An aspartate on a helix of the target, a DUF4259 domain-containing protein, places a negative charge just one turn from a pair of leucines. Threonines, a serine, a glutamine and several glutamates lie in the same site. The binder is a 71-residue minibinder with two helices. All structures and binding effects described here are computed, and only experiment could confirm them.

Target sequence: MGAWGTGIFDDDTAYDVLLSLSLADPLEQIEEWFANVADVDHLEYTDGQCVLVSGAVIDAALNGTEYPCDDAETLAEVVTAVKHADPTRLRPVAVMHLERILGDSSELRELWEENEALFAEWEAGIEALIHRLR

Starting binder: PAAIRRRRRKLLRLLRKYIRRFREAAREAKKVAKSKGSGRPRRLRSLIQEIARNADIIVKIIEALIKLDRQ

Co-folded model of the target and the binder:
Amino acid sequence: MGAWGTGIFDDDTAYDVLLSLSLADPLEQIEEWFANVADVDHLEYTDGQCVLVSGAVIDAALNGTEYPCDDAETLAEVVTAVKHADPTRLRPVAVMHLERILGDSSELRELWEENEALFAEWEAGIEALIHRLR
Amino acid sequence: PAAIRRRRRKLLRLLRKYIRRFREAAREAKKVAKSKGSGRPRRLRSLIQEIARNADIIVKIIEALIKLDRQ
């Protein structure tokens, strides 16, 4: 399983995460994932994907950001549910965990650093997401 | 009615996908357990985590199908 681009939904695990949100109360699920990662020092690959998809969904709900996604219907359903529940109070914790993905203890960063051609593009995309959420 | 049938078909398609992924991960774990590779414990841990993730999604899909059938 791997990524085919630098976008948040250019990764197979991201679609597993999106599906999980669509089958649950998505804001409650996001809160649970943020609580789970708060207790760990090193973000494993799946932890990182949960944080990225959660951040993107919050960004889309608050700011209307469009994310290219092969399952646009499911993404729209999740974003609508998150918007109705109002994710505003989660902005600071989402920013904190998104910054961890770019930090020294992130498996996602470690993998992307090996891709000389795409690392900067990947990093810039996450920085832009962080900026929109501040 | 037509929207409910579309959602059921989508959920059933997803169920088959995740059952297949579950089976593939279990098959790979059995293969790794019989191997003599130096990375065996790490590989097994990763596969067990994958199995657990697929199982959770399968349960959620089944719960969604049950809810849909009660409409």

At the outset, the binder's first helix lays L14 and Y18 against target L19, while Y18 hydrogen-bonds to target D16 and R21 forms a salt bridge with it. From the second helix, R53 meets target T46, I57 rests on target D16, and K60 reaches across target L23 to target Q29. Each variant is made from the parent, meaning the best design so far.

Should the binder carry Y to R at position 18, its predicted affinity falls. The tyrosine both bonds to target D16 and covers target L19. Arginine could in principle pair with the aspartate, but the variant has no reliable bound structure, suggesting that charge does not replace the aromatic ring. The parent stays.

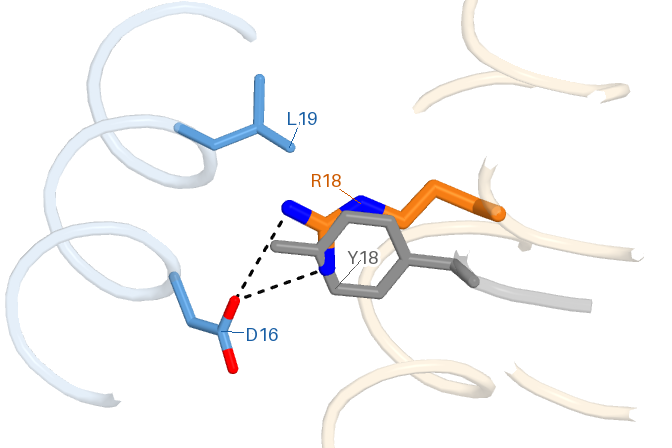
Y to R at position 18, with the old side chain gray, the new one orange, and target D16 and L19 blue. Dashes in these pictures mark polar contacts in a single prediction; some don't hold up in repeat predictions, and the text doesn't count them.

According to the model, R to Y at position 21 with K to A at position 60 likely diminishes binding. The edits remove the charge that pairs with target D16 and the long side chain that spans target L23 and Q29. The variant cannot be placed with confidence, and either loss could be responsible. Neither edit is kept.

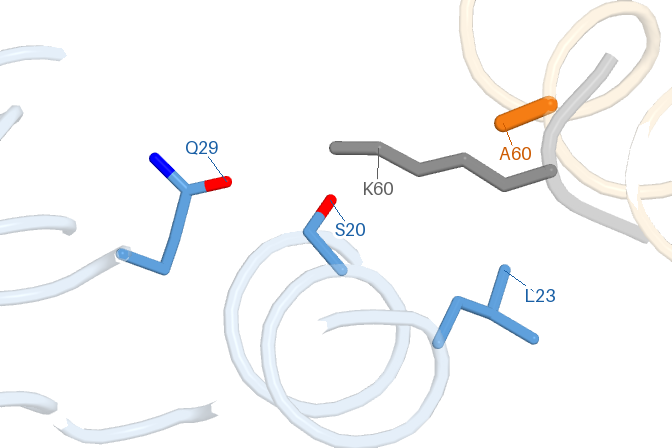
K to A at position 60, beside target S20, L23 and Q29.

Introducing I to K at position 57 and A to G at position 64 decreases the computed affinity. Lysine replaces a branched hydrocarbon lying against target D16, while glycine, which tends to loosen helices, replaces a methyl group grazing target L23. No dependable complex emerges to separate these effects, and the parent stands.

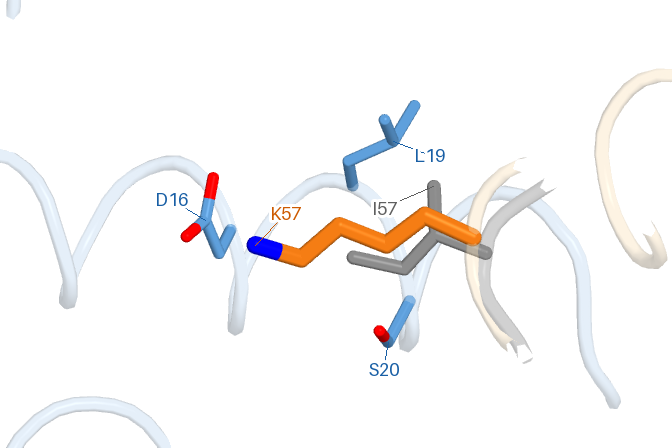
I to K at position 57, overlaid on the parent's pose, with target D16, L19 and S20.

K to R at position 10 with R to P at position 53 probably impairs binding, by prediction. Binder K10 only brushes target D71 and T74, whereas R53 hydrogen-bonds to target T46. Proline cannot make that bond and may distort the helix, so it is the likelier cause, although the variant's placement is uncertain. Both edits are dropped.

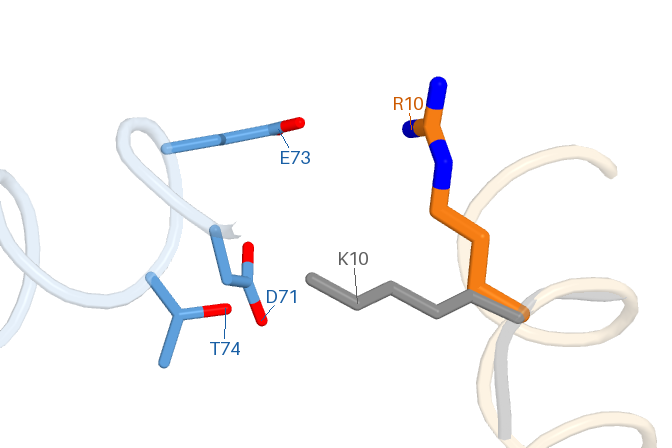
K to R at position 10, overlaid on the parent's pose, with target D71, E73 and T74.

With R to Y at position 21 and K to E at position 60, modelled binding suffers. Target D16 again loses its arginine partner, and an acid now replaces the lysine that bonds to target Q29. Repulsion from an acidic site is plausible, but no trustworthy structure shows it. The starting design remains the parent.

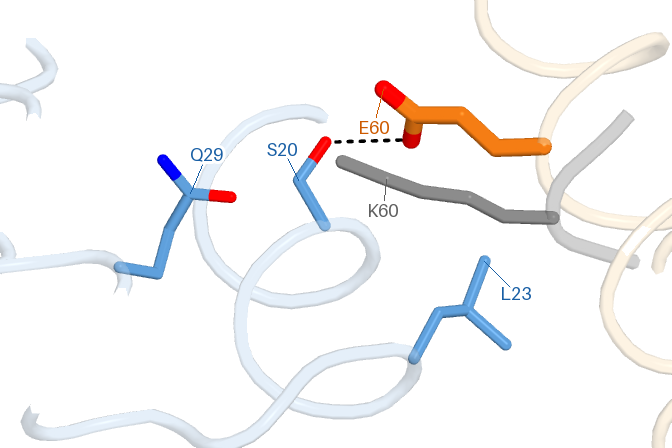
K to E at position 60, beside target S20, L23 and Q29.

Should the binder carry I to L at position 61, its affinity is expected to rise. Isoleucine scarcely reaches target L23, but leucine packs against it. The two are isomers, so the gain seems to come from shape, with the branch moved one carbon farther from the backbone. This variant becomes the parent.

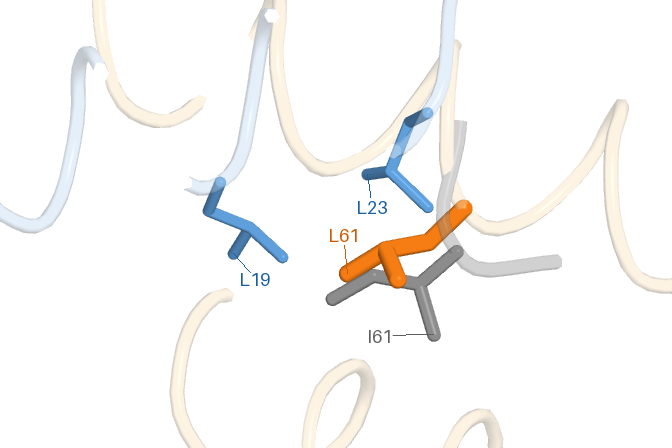
I to L at position 61, with target L19 and L23.

The model indicates that L to V at position 11 likely weakens binding. The leucine makes only glancing contact with target L23, and the variant has no well-defined placement, so the contacts explain little. Valine is shorter and less suited to a helix, either of which might matter. Leucine is retained.

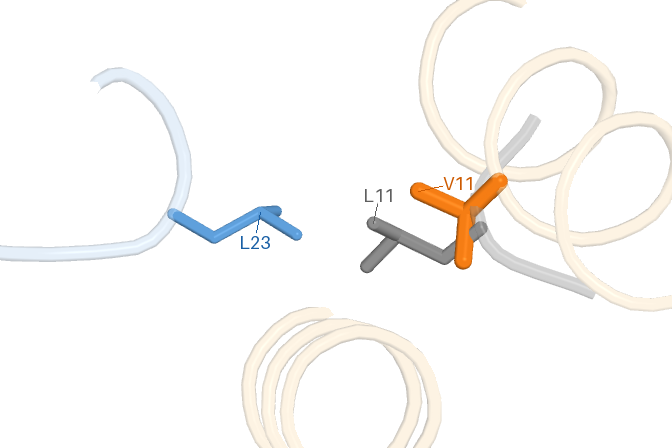
L to V at position 11, near target L23.

Introducing A to L at position 29 and L to V at position 68 increases the predicted affinity. Neither position holds a steady contact with the target before or after, but elsewhere binder R42 gains a salt bridge to target E114. The effect appears indirect and cannot be assigned to one edit. Both are carried forward.

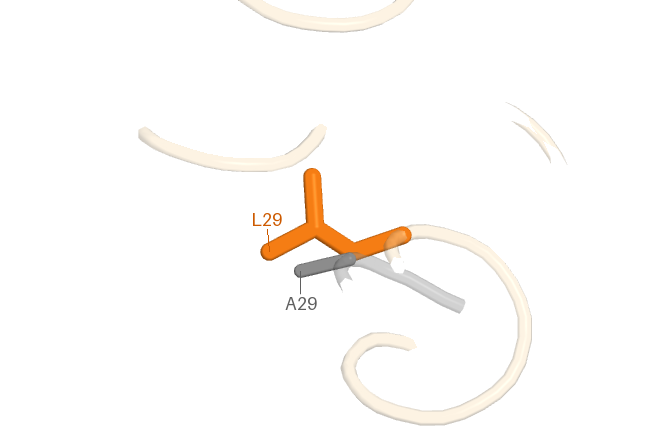
A to L at position 29, with no target residue close enough to draw.

R to K at position 7 with R to N at position 42 is predicted to impair binding severely. Position 7 has no lasting target contact in either form. The short, neutral asparagine gives up the bridge to target E114, and binder R53 also stops packing against target T13 and D16. This points to position 42 without isolating it. The parent is unchanged.

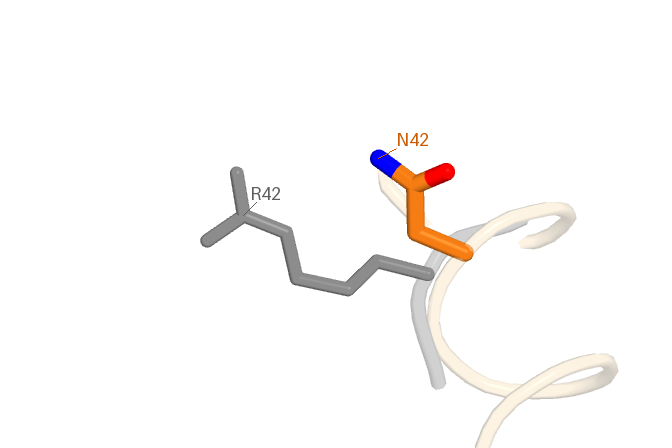
R to N at position 42, with the parent overlaid on the new pose and no target residue close enough to draw.

As for A to L at position 64, computed binding suffers greatly. Alanine just grazes target L23, and with leucine the binder finds no convincing position on the target. There seems to be too little room for a bulky side chain, even a hydrophobic one. The edit is discarded.

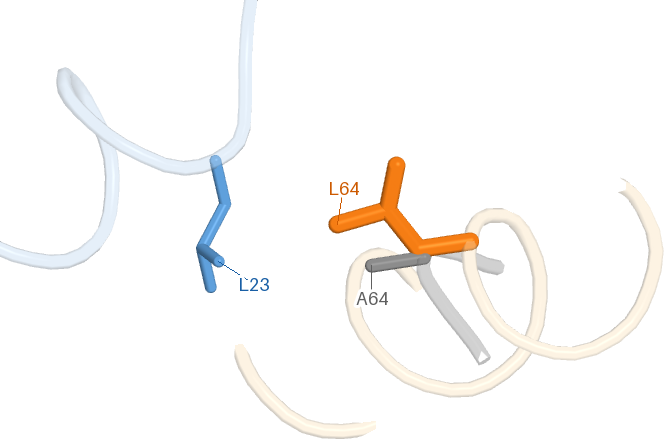
A to L at position 64, beside target L23.

Should the binder carry K to R at position 10 and L to M at position 14, its predicted affinity falls steeply. In the parent, these residues lightly touch target T74 and L19, respectively, and the variant yields no reliable complex. Such faint contacts do not explain so large a loss from conservative edits. The parent stays.

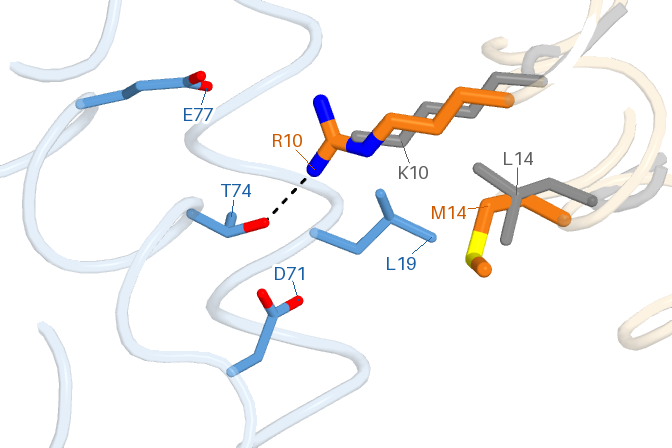
K to R at position 10 and L to M at position 14, with target L19, D71, T74 and E77.

By the model's account, Q to R at position 49 likely diminishes binding. Glutamine hydrogen-bonds to target E44 and E107, whereas arginine forms a salt bridge with E44 alone. Binder R42 loses target E114, and binder R53 shifts its packing from target T13 and D16 to T46. The new ion pair apparently comes at the expense of the surrounding fit, and glutamine is kept.

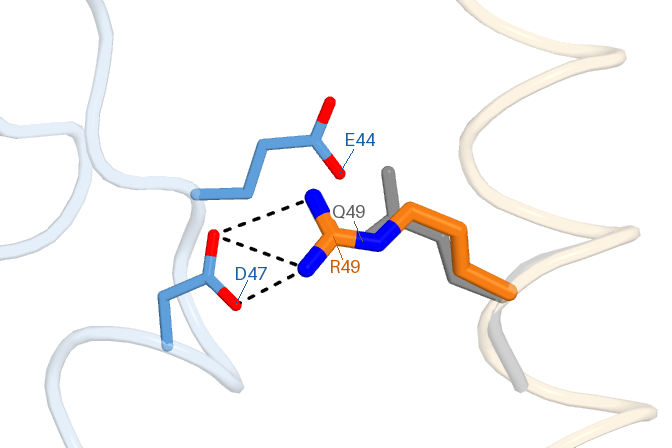
Q to R at position 49, with the parent overlaid on the new pose, near target E44 and D47.

Introducing R to P at position 53 alone sharply decreases the computed affinity. In this parent, the arginine hydrogen-bonds to target T13 and T46 and forms a salt bridge with target D16. Proline offers none of that chemistry and probably disturbs the helix too. No bound arrangement is predicted with confidence, and the edit is dropped.

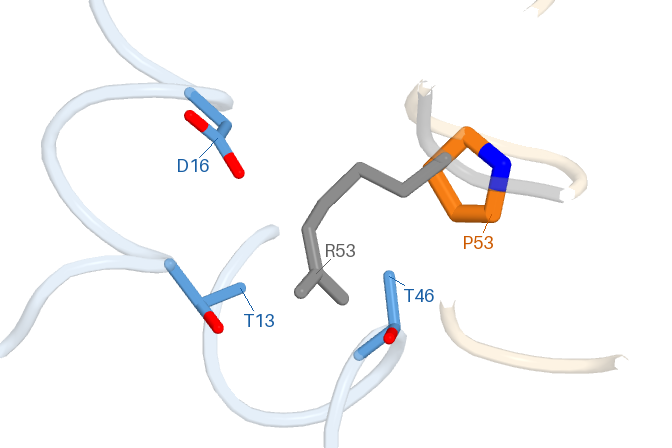
R to P at position 53, with target T13, D16 and T46.

A to S at position 64 probably improves binding, according to the model. Serine skims target L23 just as alanine does, so the contacts do not account for the gain. Its small size does fit the inference that space here is limited. This variant becomes the parent.

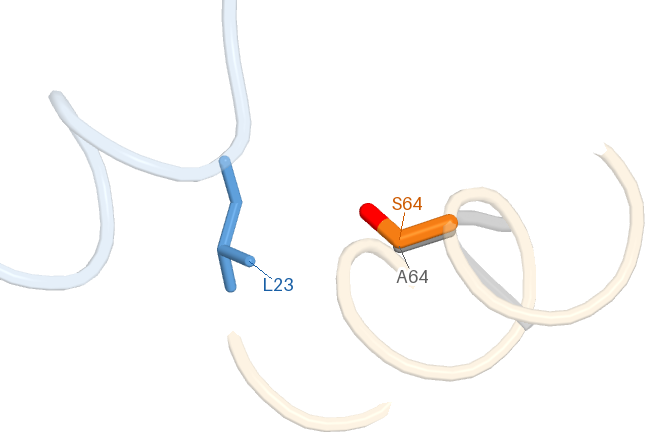
A to S at position 64, beside target L23.

With V to A at position 32 and K to L at position 60, predicted binding suffers heavily. Position 32 makes no steady target contact either way. Leucine preserves the lysine's packing against target S20 and L23 but cannot hydrogen-bond to target Q29. That suggests the charged tip matters, though an effect of position 32 on the fold is not excluded. Neither edit is kept.

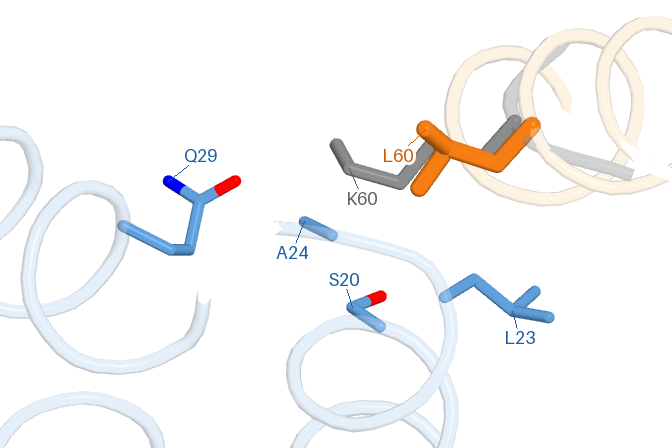
K to L at position 60, with target S20, L23, A24 and Q29.

Should the binder carry A to K at position 33, its affinity is expected to fall a long way. Neither residue engages the target, yet binder Q49 loses its hydrogen bonds to target T46, and binder K60 loses its bond to target Q29. The long, charged side chain may alter how the binder's helices sit together. The parent stands.

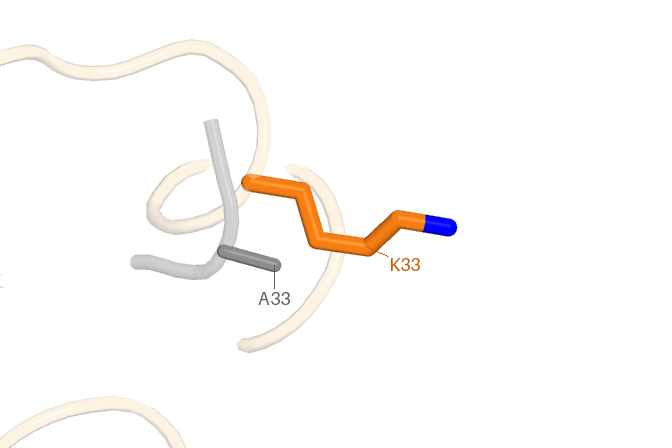
A to K at position 33, with no target residue close enough to draw.

From what the model says, I to R at position 48 with D to S at position 56 likely enhances binding. Where isoleucine has no lasting target contact, arginine forms a salt bridge with target E44. Serine gives up a faint contact with target S20 and removes a negative charge near an acidic surface. Either edit could help, and both are carried forward, although binder R53 loses its salt bridge to target D16.

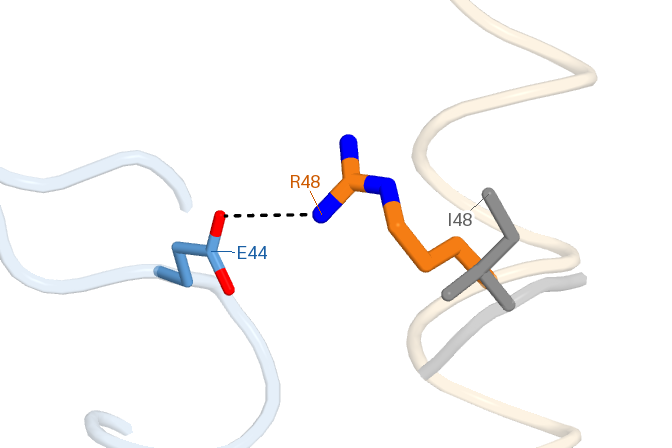
I to R at position 48, beside target E44.

This variant is the best design overall, and it is predicted to bind far better than the start. It carries A to L at position 29, I to R at 48, D to S at 56, I to L at 61, A to S at 64 and L to V at 68.

Final binder: PAAIRRRRRKLLRLLRKYIRRFREAARELKKVAKSKGSGRPRRLRSLRQEIARNASIIVKLIESLIKVDRQ

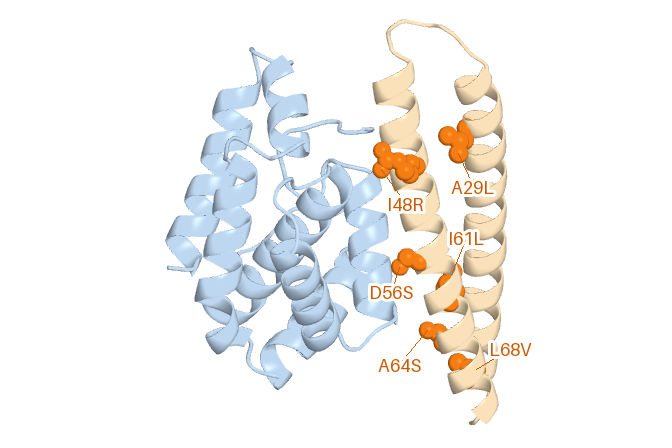
The whole final complex, with the target pale blue, the binder pale orange, and side chains that differ from the start as orange spheres.

The predictions favor a binder that surrounds target D16 with a hydrogen-bonding aromatic ring at position 18, an arginine at 21 and a hydrophobic side chain at 57. Arginines at 42, 45 and 48 pair with target E114, E107 and E44, respectively. Position 49 does better with glutamine than with another arginine, and together with R53 it hydrogen-bonds to target T46. Around target L23, the preference is for leucine at 61, a small serine at 64, and a lysine at 60 whose stem packs while its tip bonds to target Q29.

The same predictions argue against proline at 53, bulk at 64, arginine at 18 and, on the evidence of paired edits, losing the positive side chains at 21, 42 or 60. They also disfavor valine at 11 and lysine at 33, so a position with little or no target contact is not necessarily free to change.